User: My target is a thioesterase domain-containing protein from Pleosporales, possibly just one domain of it, and my binder is a nanobody. How does the starting design sit on it?

Target sequence: MSGSLHGGAVALLFDICTSTAINAVNREGFWDTGHVSRNLNCTYMRPAPEGAKVFVESWVVHLGKRMGLTAGVMKLDSLDGKVCYSCEHGKASVGSSSL

Starting design: QVQLVESGGGLAKPGGSLRLSCVATGTIDSIHRMGWYRQAPGKDRELVAEINDRGSTTYADSVKGRFTISRDDAKNAVYLQMSDLKSEDTAVYYCNIFISYRRGPRVRFVLYWGQGTRVTVSS

Model: The prediction does not settle on a reliable placement, so there are no starting contacts to describe. All structures here, and every reported gain, loss or neutral effect, are computed rather than measured. Residues are numbered sequentially along each chain, without an antibody numbering scheme. Each mutation is made on the working design, the best so far, and compared with it.

User: Does isoleucine in place of Val107, in the binder's CDR3, reduce its affinity for the target?

Model: No, predicted affinity stays about the same. Isoleucine is a slightly larger version of the same branched, greasy side chain, and the binder's placement is uncertain with either. Valine stays.

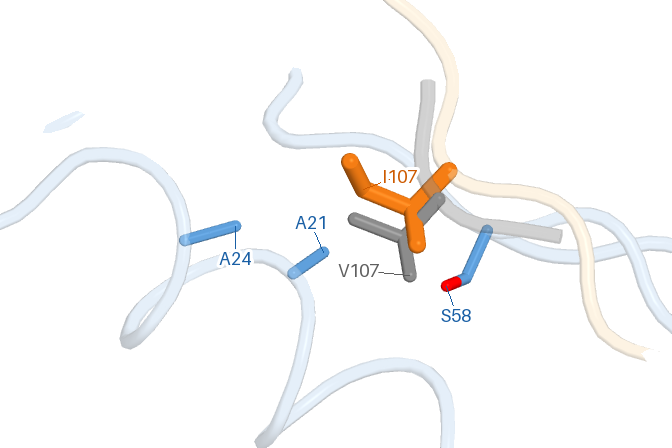
Isoleucine in place of binder Val107 near target Ala21, Ala24 and Ser58, with the old side chain gray, the new one orange and target residues blue. These views use one predicted model apiece and draw its polar contacts as dashes; a bond that most other predictions lack is treated as absent in the text.

User: Can arginine in place of Phe98, also in CDR3, be regarded as beneficial?

Model: No, it is predicted to be detrimental. A charged, flexible side chain replaces a hydrophobic ring, but neither design docks reliably, so no contact explains the loss. Phenylalanine stays.

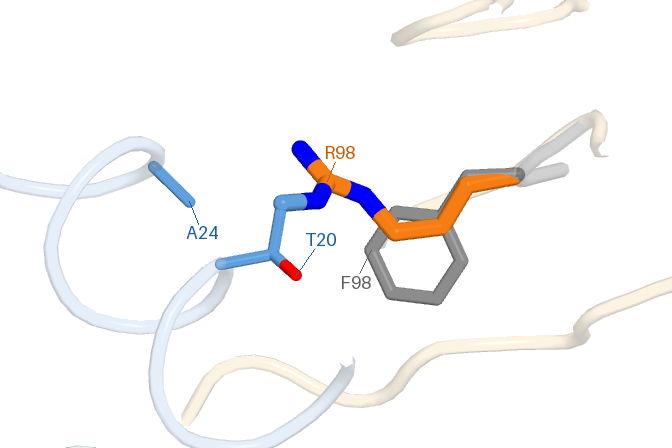
Arginine in place of binder Phe98 near target Thr20 and Ala24, with the old binder laid onto the new pose.

User: What happens to binding if we go with asparagine in place of Phe109 in CDR3?

Model: Predicted binding is roughly unchanged. Trading the ring for a small polar amide leaves the binder without a settled position, and the mutation is dropped.

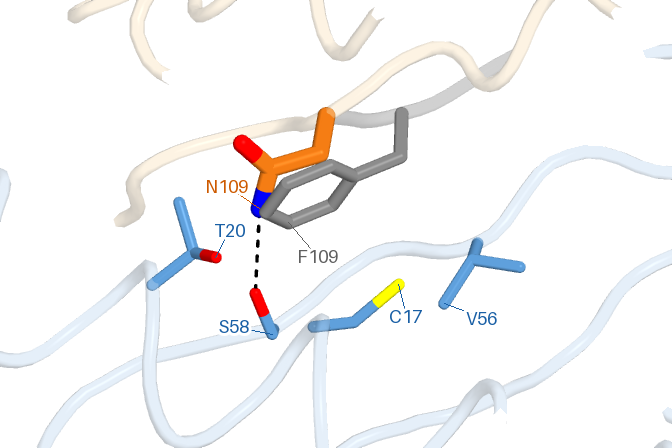
Asparagine in place of binder Phe109, with target Cys17, Thr20, Val56 and Ser58.

User: Does phenylalanine in place of Val107 reduce affinity?

Model: No, the prediction leaves it much as it is. Like isoleucine, the bulkier ring yields no dependable interface, so we keep the starting design.

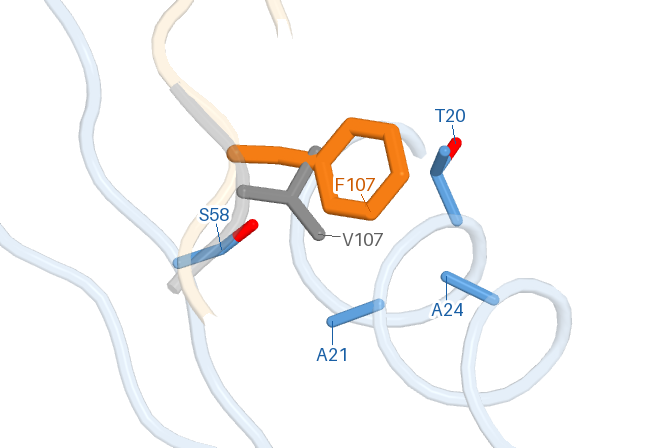
Phenylalanine in place of binder Val107, with target Thr20, Ala21, Ala24 and Ser58.

User: Is tyrosine in place of His32, in CDR1, beneficial for engaging the target?

Model: No, it is predicted to be inconsequential. Tyrosine offers a larger ring and a hydroxyl, but the docking remains uncertain. Histidine stays.

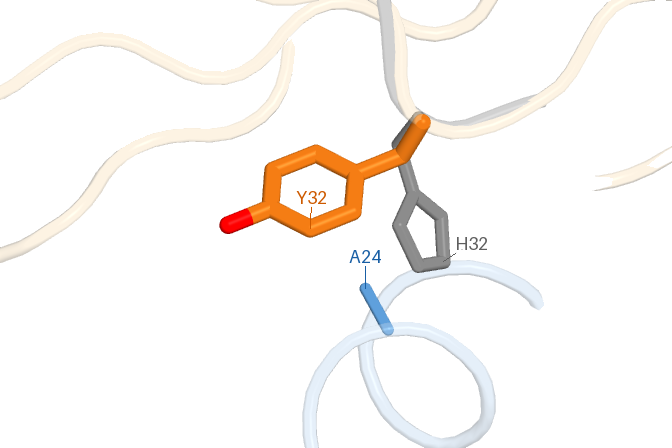
Tyrosine in place of binder His32 near target Ala24, with the old binder laid onto the new pose.

User: What happens with methionine in place of Phe98?

Model: Very little, in the prediction. Methionine keeps the position hydrophobic while adding flexibility, and the binder still has no clear placement. It is not adopted.

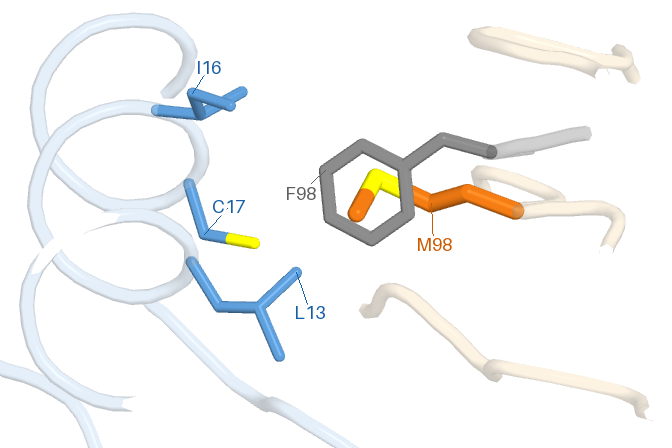
Methionine in place of binder Phe98, with target Leu13, Ile16 and Cys17.

User: Does isoleucine in place of Phe98 reduce affinity?

Model: No, computed affinity is about level, and phenylalanine stays. Both uncharged replacements fare better than arginine, which hints that charge is unwelcome here, although no trustworthy structure supports that inference.

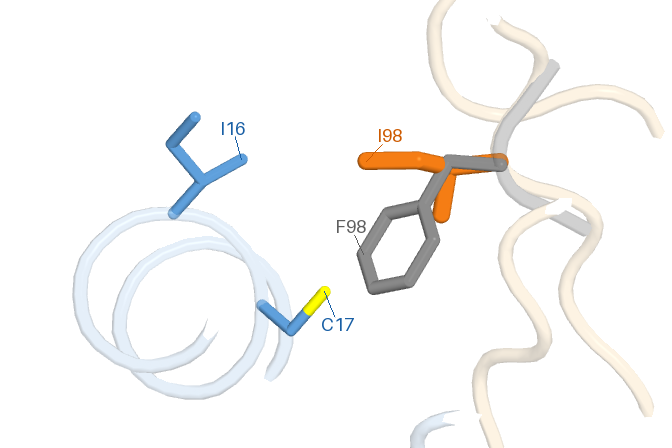
Isoleucine in place of binder Phe98 near target Ile16 and Cys17, with the old binder laid onto the new pose.

User: Can lysine in place of Arg106, in CDR3, be regarded as beneficial?

Model: No, it makes no real difference to predicted binding. The positive charge is preserved and the placement is still unresolved. The starting design remains the working design.

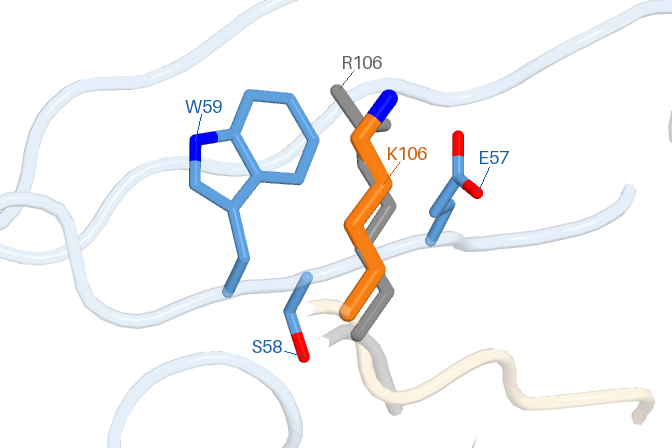
Lysine in place of binder Arg106, with target Glu57, Ser58 and Trp59.

User: What happens to binding if we go with histidine in place of Phe109?

Model: Predicted binding improves greatly, and the binder now takes up a well-defined position. His109 lies against Cys17 and Thr20 on a target helix and Val56 and Glu57 on a target strand. It hydrogen-bonds to the target's Ser58, and its backbone pairs with that of Val56.

Phenylalanine has a ring without polar atoms, and asparagine has polar atoms without a ring. Since neither gives this result, the site plausibly wants both features in one compact side chain. This becomes the working design.

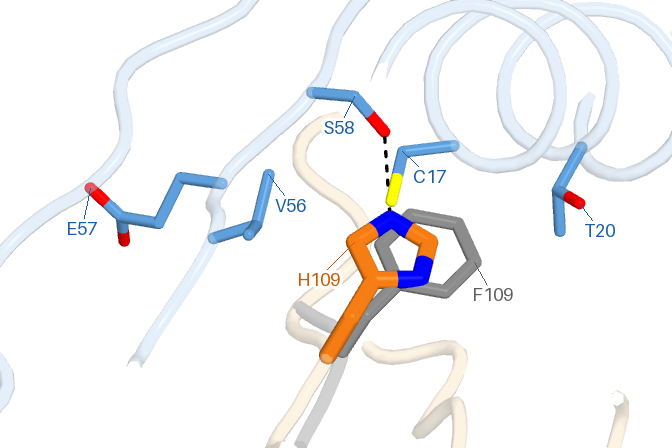
Histidine in place of binder Phe109, with target Cys17, Thr20, Val56, Glu57 and Ser58.

User: Does leucine in place of Val110, next along CDR3, reduce affinity?

Model: Yes, it reduces predicted affinity. Valine rests against the target's Lys53 and Phe55, whereas leucine keeps only Phe55. The backbone hydrogen bond from binder Leu111 to target Val54 also disappears, as do the contacts of binder His32 with target Ile16 and binder Arg45 with target Glu50.

Valine branches close to the backbone and favors an extended strand, so it may hold this stretch against the target better. Valine stays.

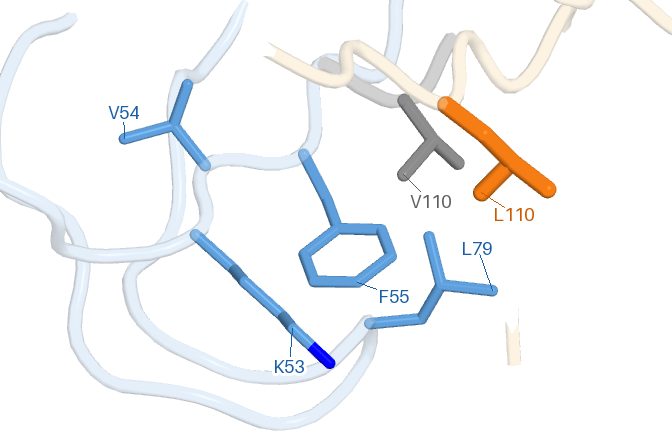
Leucine in place of binder Val110, with target Lys53, Val54, Phe55 and Leu79.

User: Can proline in place of Arg108, in CDR3, be regarded as beneficial?

Model: Yes, it is predicted to be beneficial. Arginine forms a salt bridge with target Glu57 and touches Leu79, and proline keeps just the Leu79 contact. Binder Arg106 also loses its salt bridge to Glu57, and binder Val107 loses its contact with target Ala21 and its backbone bond to Ser58.

In exchange, binder Arg33 meets target Leu12 and binder Phe98 meets target Val56, although binder Asp44 comes near the similarly charged target Glu50. Proline may stiffen the loop in a shape that favors hydrophobic packing, but the contacts alone do not clearly account for the gain. The mutation joins His109 in the working design.

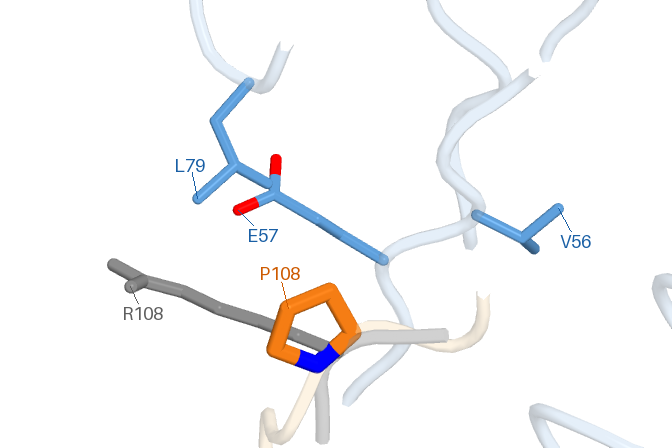
Proline in place of binder Arg108, with target Val56, Glu57 and Leu79.

User: What happens if we go with leucine in place of Arg33 in CDR1?

Model: Binding is predicted to improve. Arginine touches the target's Leu12, while leucine touches both Leu12 and Ile16. Binder Arg106 also regains its salt bridge with target Glu57. This face of the helix is greasy, so leucine probably suits it better than a charged group that needs water or a partner. The working design now carries Leu33 as well.

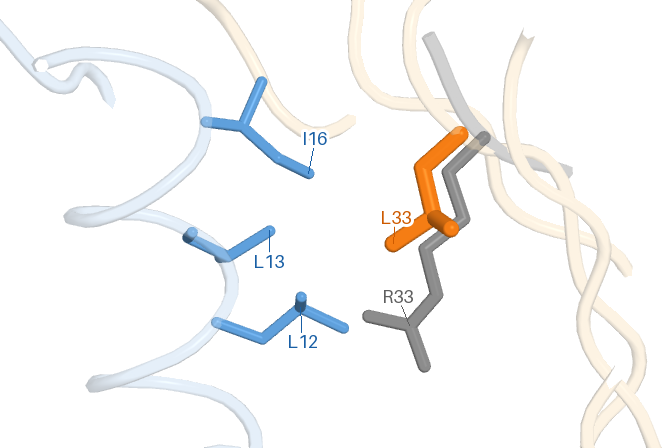
Leucine in place of binder Arg33, with target Leu12, Leu13 and Ile16.

User: Does leucine in place of Phe98 reduce affinity?

Model: Yes, predicted affinity falls sharply. Phenylalanine spans the target's helical Leu13 and Ile16 and the strand's Val56, whereas leucine reaches only the helix. Binder Pro108 also loses target Leu79. New hydrogen bonds, from binder Asp44 to target Ser2 and from the binder's Val107 backbone to target Ser58, do not compensate.

The ring seems to bridge helix and strand. Methionine and isoleucine look neutral here only in designs without a settled interface, where there may be no such bridge to lose. Phenylalanine stays.

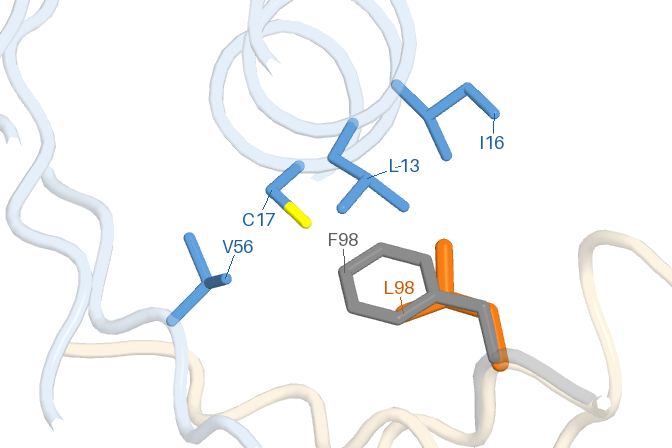
Leucine in place of binder Phe98, with target Leu13, Ile16, Cys17 and Val56.

User: Is methionine in place of Leu111, in CDR3, beneficial?

Model: No, it is predicted to be strongly detrimental. Both residues touch target Val54 and pair with its backbone, and methionine even adds a contact with target Leu5. The contacts therefore do not explain the drop. Perhaps the longer, more flexible chain fits less snugly than branched leucine, which we keep.

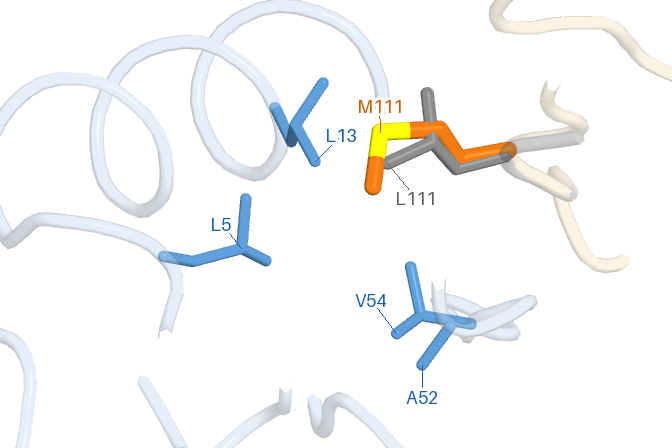
Methionine in place of binder Leu111, with target Leu5, Leu13, Ala52 and Val54.

User: What happens to binding with leucine in place of Arg103 in CDR3?

Model: It gets weaker in the prediction. Neither side chain makes lasting contact with the target, so the interface offers no direct explanation. An effect on the loop's shape or charge is possible. Arginine stays.

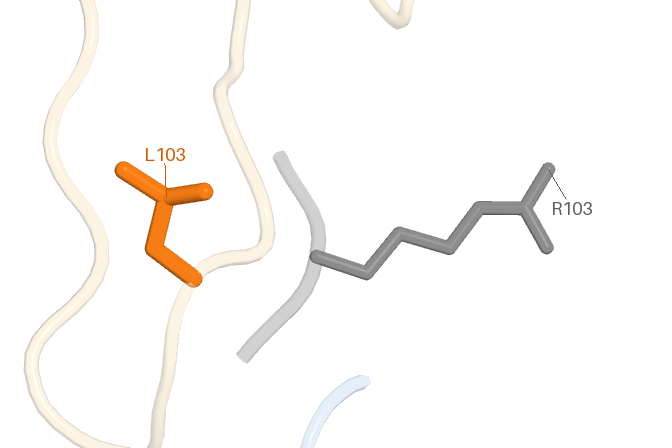
Leucine in place of binder Arg103, with the old binder laid onto the new pose and no target residue close enough to draw.

User: Does aspartate in place of His32 reduce affinity?

Model: Yes, it lowers computed affinity. Both residues touch target Ile16, and binder Phe98 gains a contact with target Cys17. The likely cost is a negative charge beside a hydrophobic side chain, which the uncharged tyrosine in the earlier design does not bring. Histidine stays.

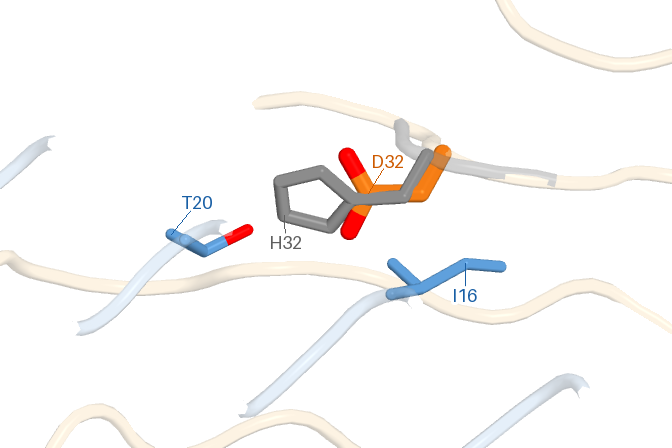
Aspartate in place of binder His32, with target Ile16 and Thr20.

User: Can leucine in place of Ser100, in CDR3, be regarded as beneficial?

Model: No, its predicted effect is negligible. Neither residue holds on to the target, though the neighbors shift. Binder Tyr101 now touches target Phe55 and Leu79, while binder Arg106 trades its salt bridge with Glu57 for a backbone bond with Ser58. These changes may cancel out, and serine stays.

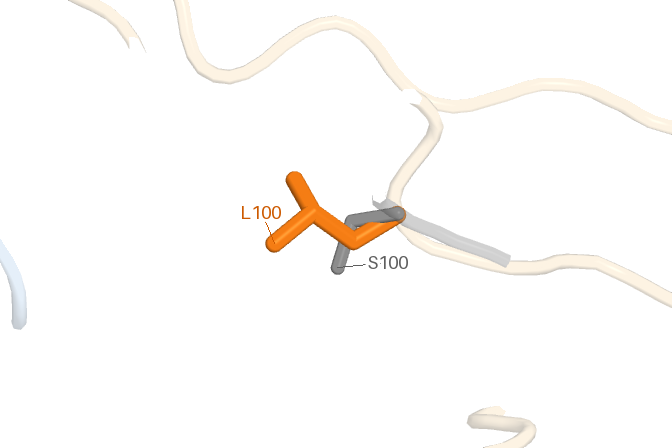
Leucine in place of binder Ser100, with no target residue close enough to draw.

User: What happens if we go with asparagine in place of Thr58 in the binder's CDR2?

Model: Predicted binding is roughly unchanged. One small polar residue replaces another at a position that does not steadily engage the target. The working design keeps threonine.

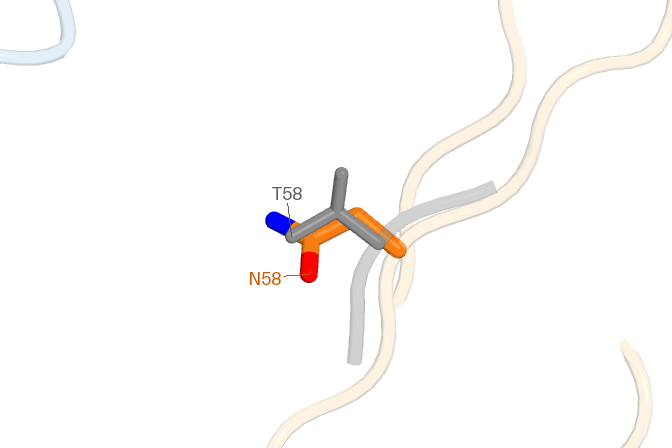
Asparagine in place of binder Thr58, with no target residue close enough to draw.

User: Does arginine in place of Ser30, in CDR1, reduce affinity?

Model: No, expected affinity stays about where it is. Serine has no regular partner on the target, and the longer, charged arginine finds none either. Serine stays.

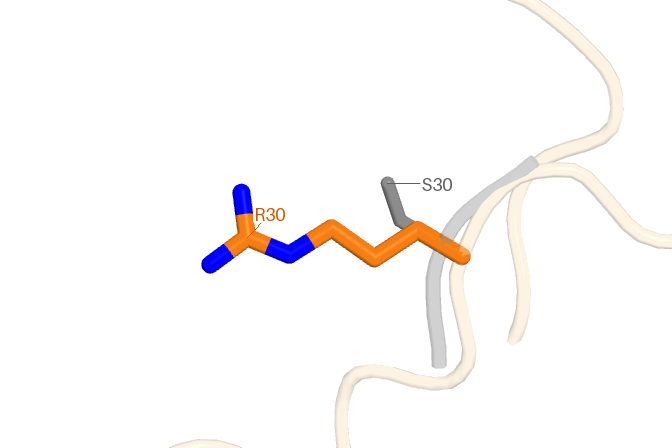
Arginine in place of binder Ser30, with no target residue close enough to draw.

User: Which design is best overall?

Model: The one with histidine in place of Phe109, proline in place of Arg108 and leucine in place of Arg33. It is predicted to bind far better than the start, with a confidently modelled interface.

Final design: QVQLVESGGGLAKPGGSLRLSCVATGTIDSIHLMGWYRQAPGKDRELVAEINDRGSTTYADSVKGRFTISRDDAKNAVYLQMSDLKSEDTAVYYCNIFISYRRGPRVPHVLYWGQGTRVTVSS

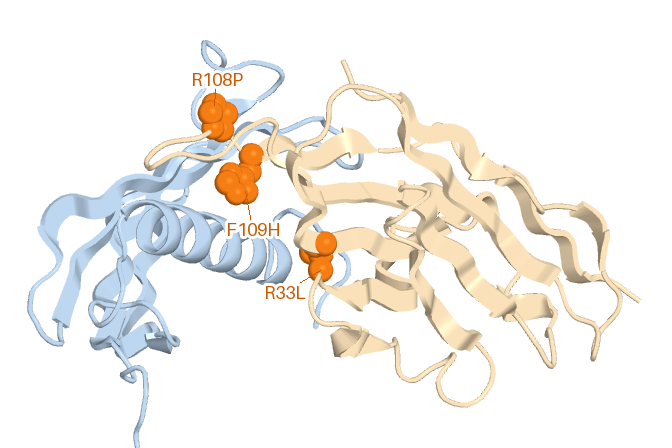
The whole final complex, with the target pale blue, the binder pale orange and the side chains that differ from the start as orange spheres.

User: So what does this target want from a binder?

Model: The predictions favor a CDR3 that runs along the target's strand, with the backbones of binder His109 and Leu111 bonded to target Val56 and Val54. Position 109 does best with a polar ring, which in the final model touches target Cys17 and hydrogen-bonds to Thr20. Around it, the binder does best with rigid proline at 108 against target Glu57 and Leu79, compact valine at 110 against Lys53 and Phe55, and branched leucine at 111 against Val54.

The target's helix favors hydrophobic cover. Binder Phe98 links Leu13 and Ile16 to Val56, binder Leu33 covers Leu12 and Ile16, and binder His32 also meets Ile16.

Other modelled contacts complete the interface. Binder Arg106 pairs with target Glu57 and lies against Trp59, and binder Tyr112 touches target Lys53. In the framework, Gln39 and Arg45 hydrogen-bond to target Glu50, and Trp113 engages target Gly51 and Ala52.

The predictions argue against charged side chains at binder positions 32, 33 and 98, and against seemingly mild swaps to leucine at 98 or 110 or methionine at 111. They also favor keeping Arg103 over leucine, despite its lack of steady contact, while the mutations tried at binder positions 30, 58 and 100 offer no gain.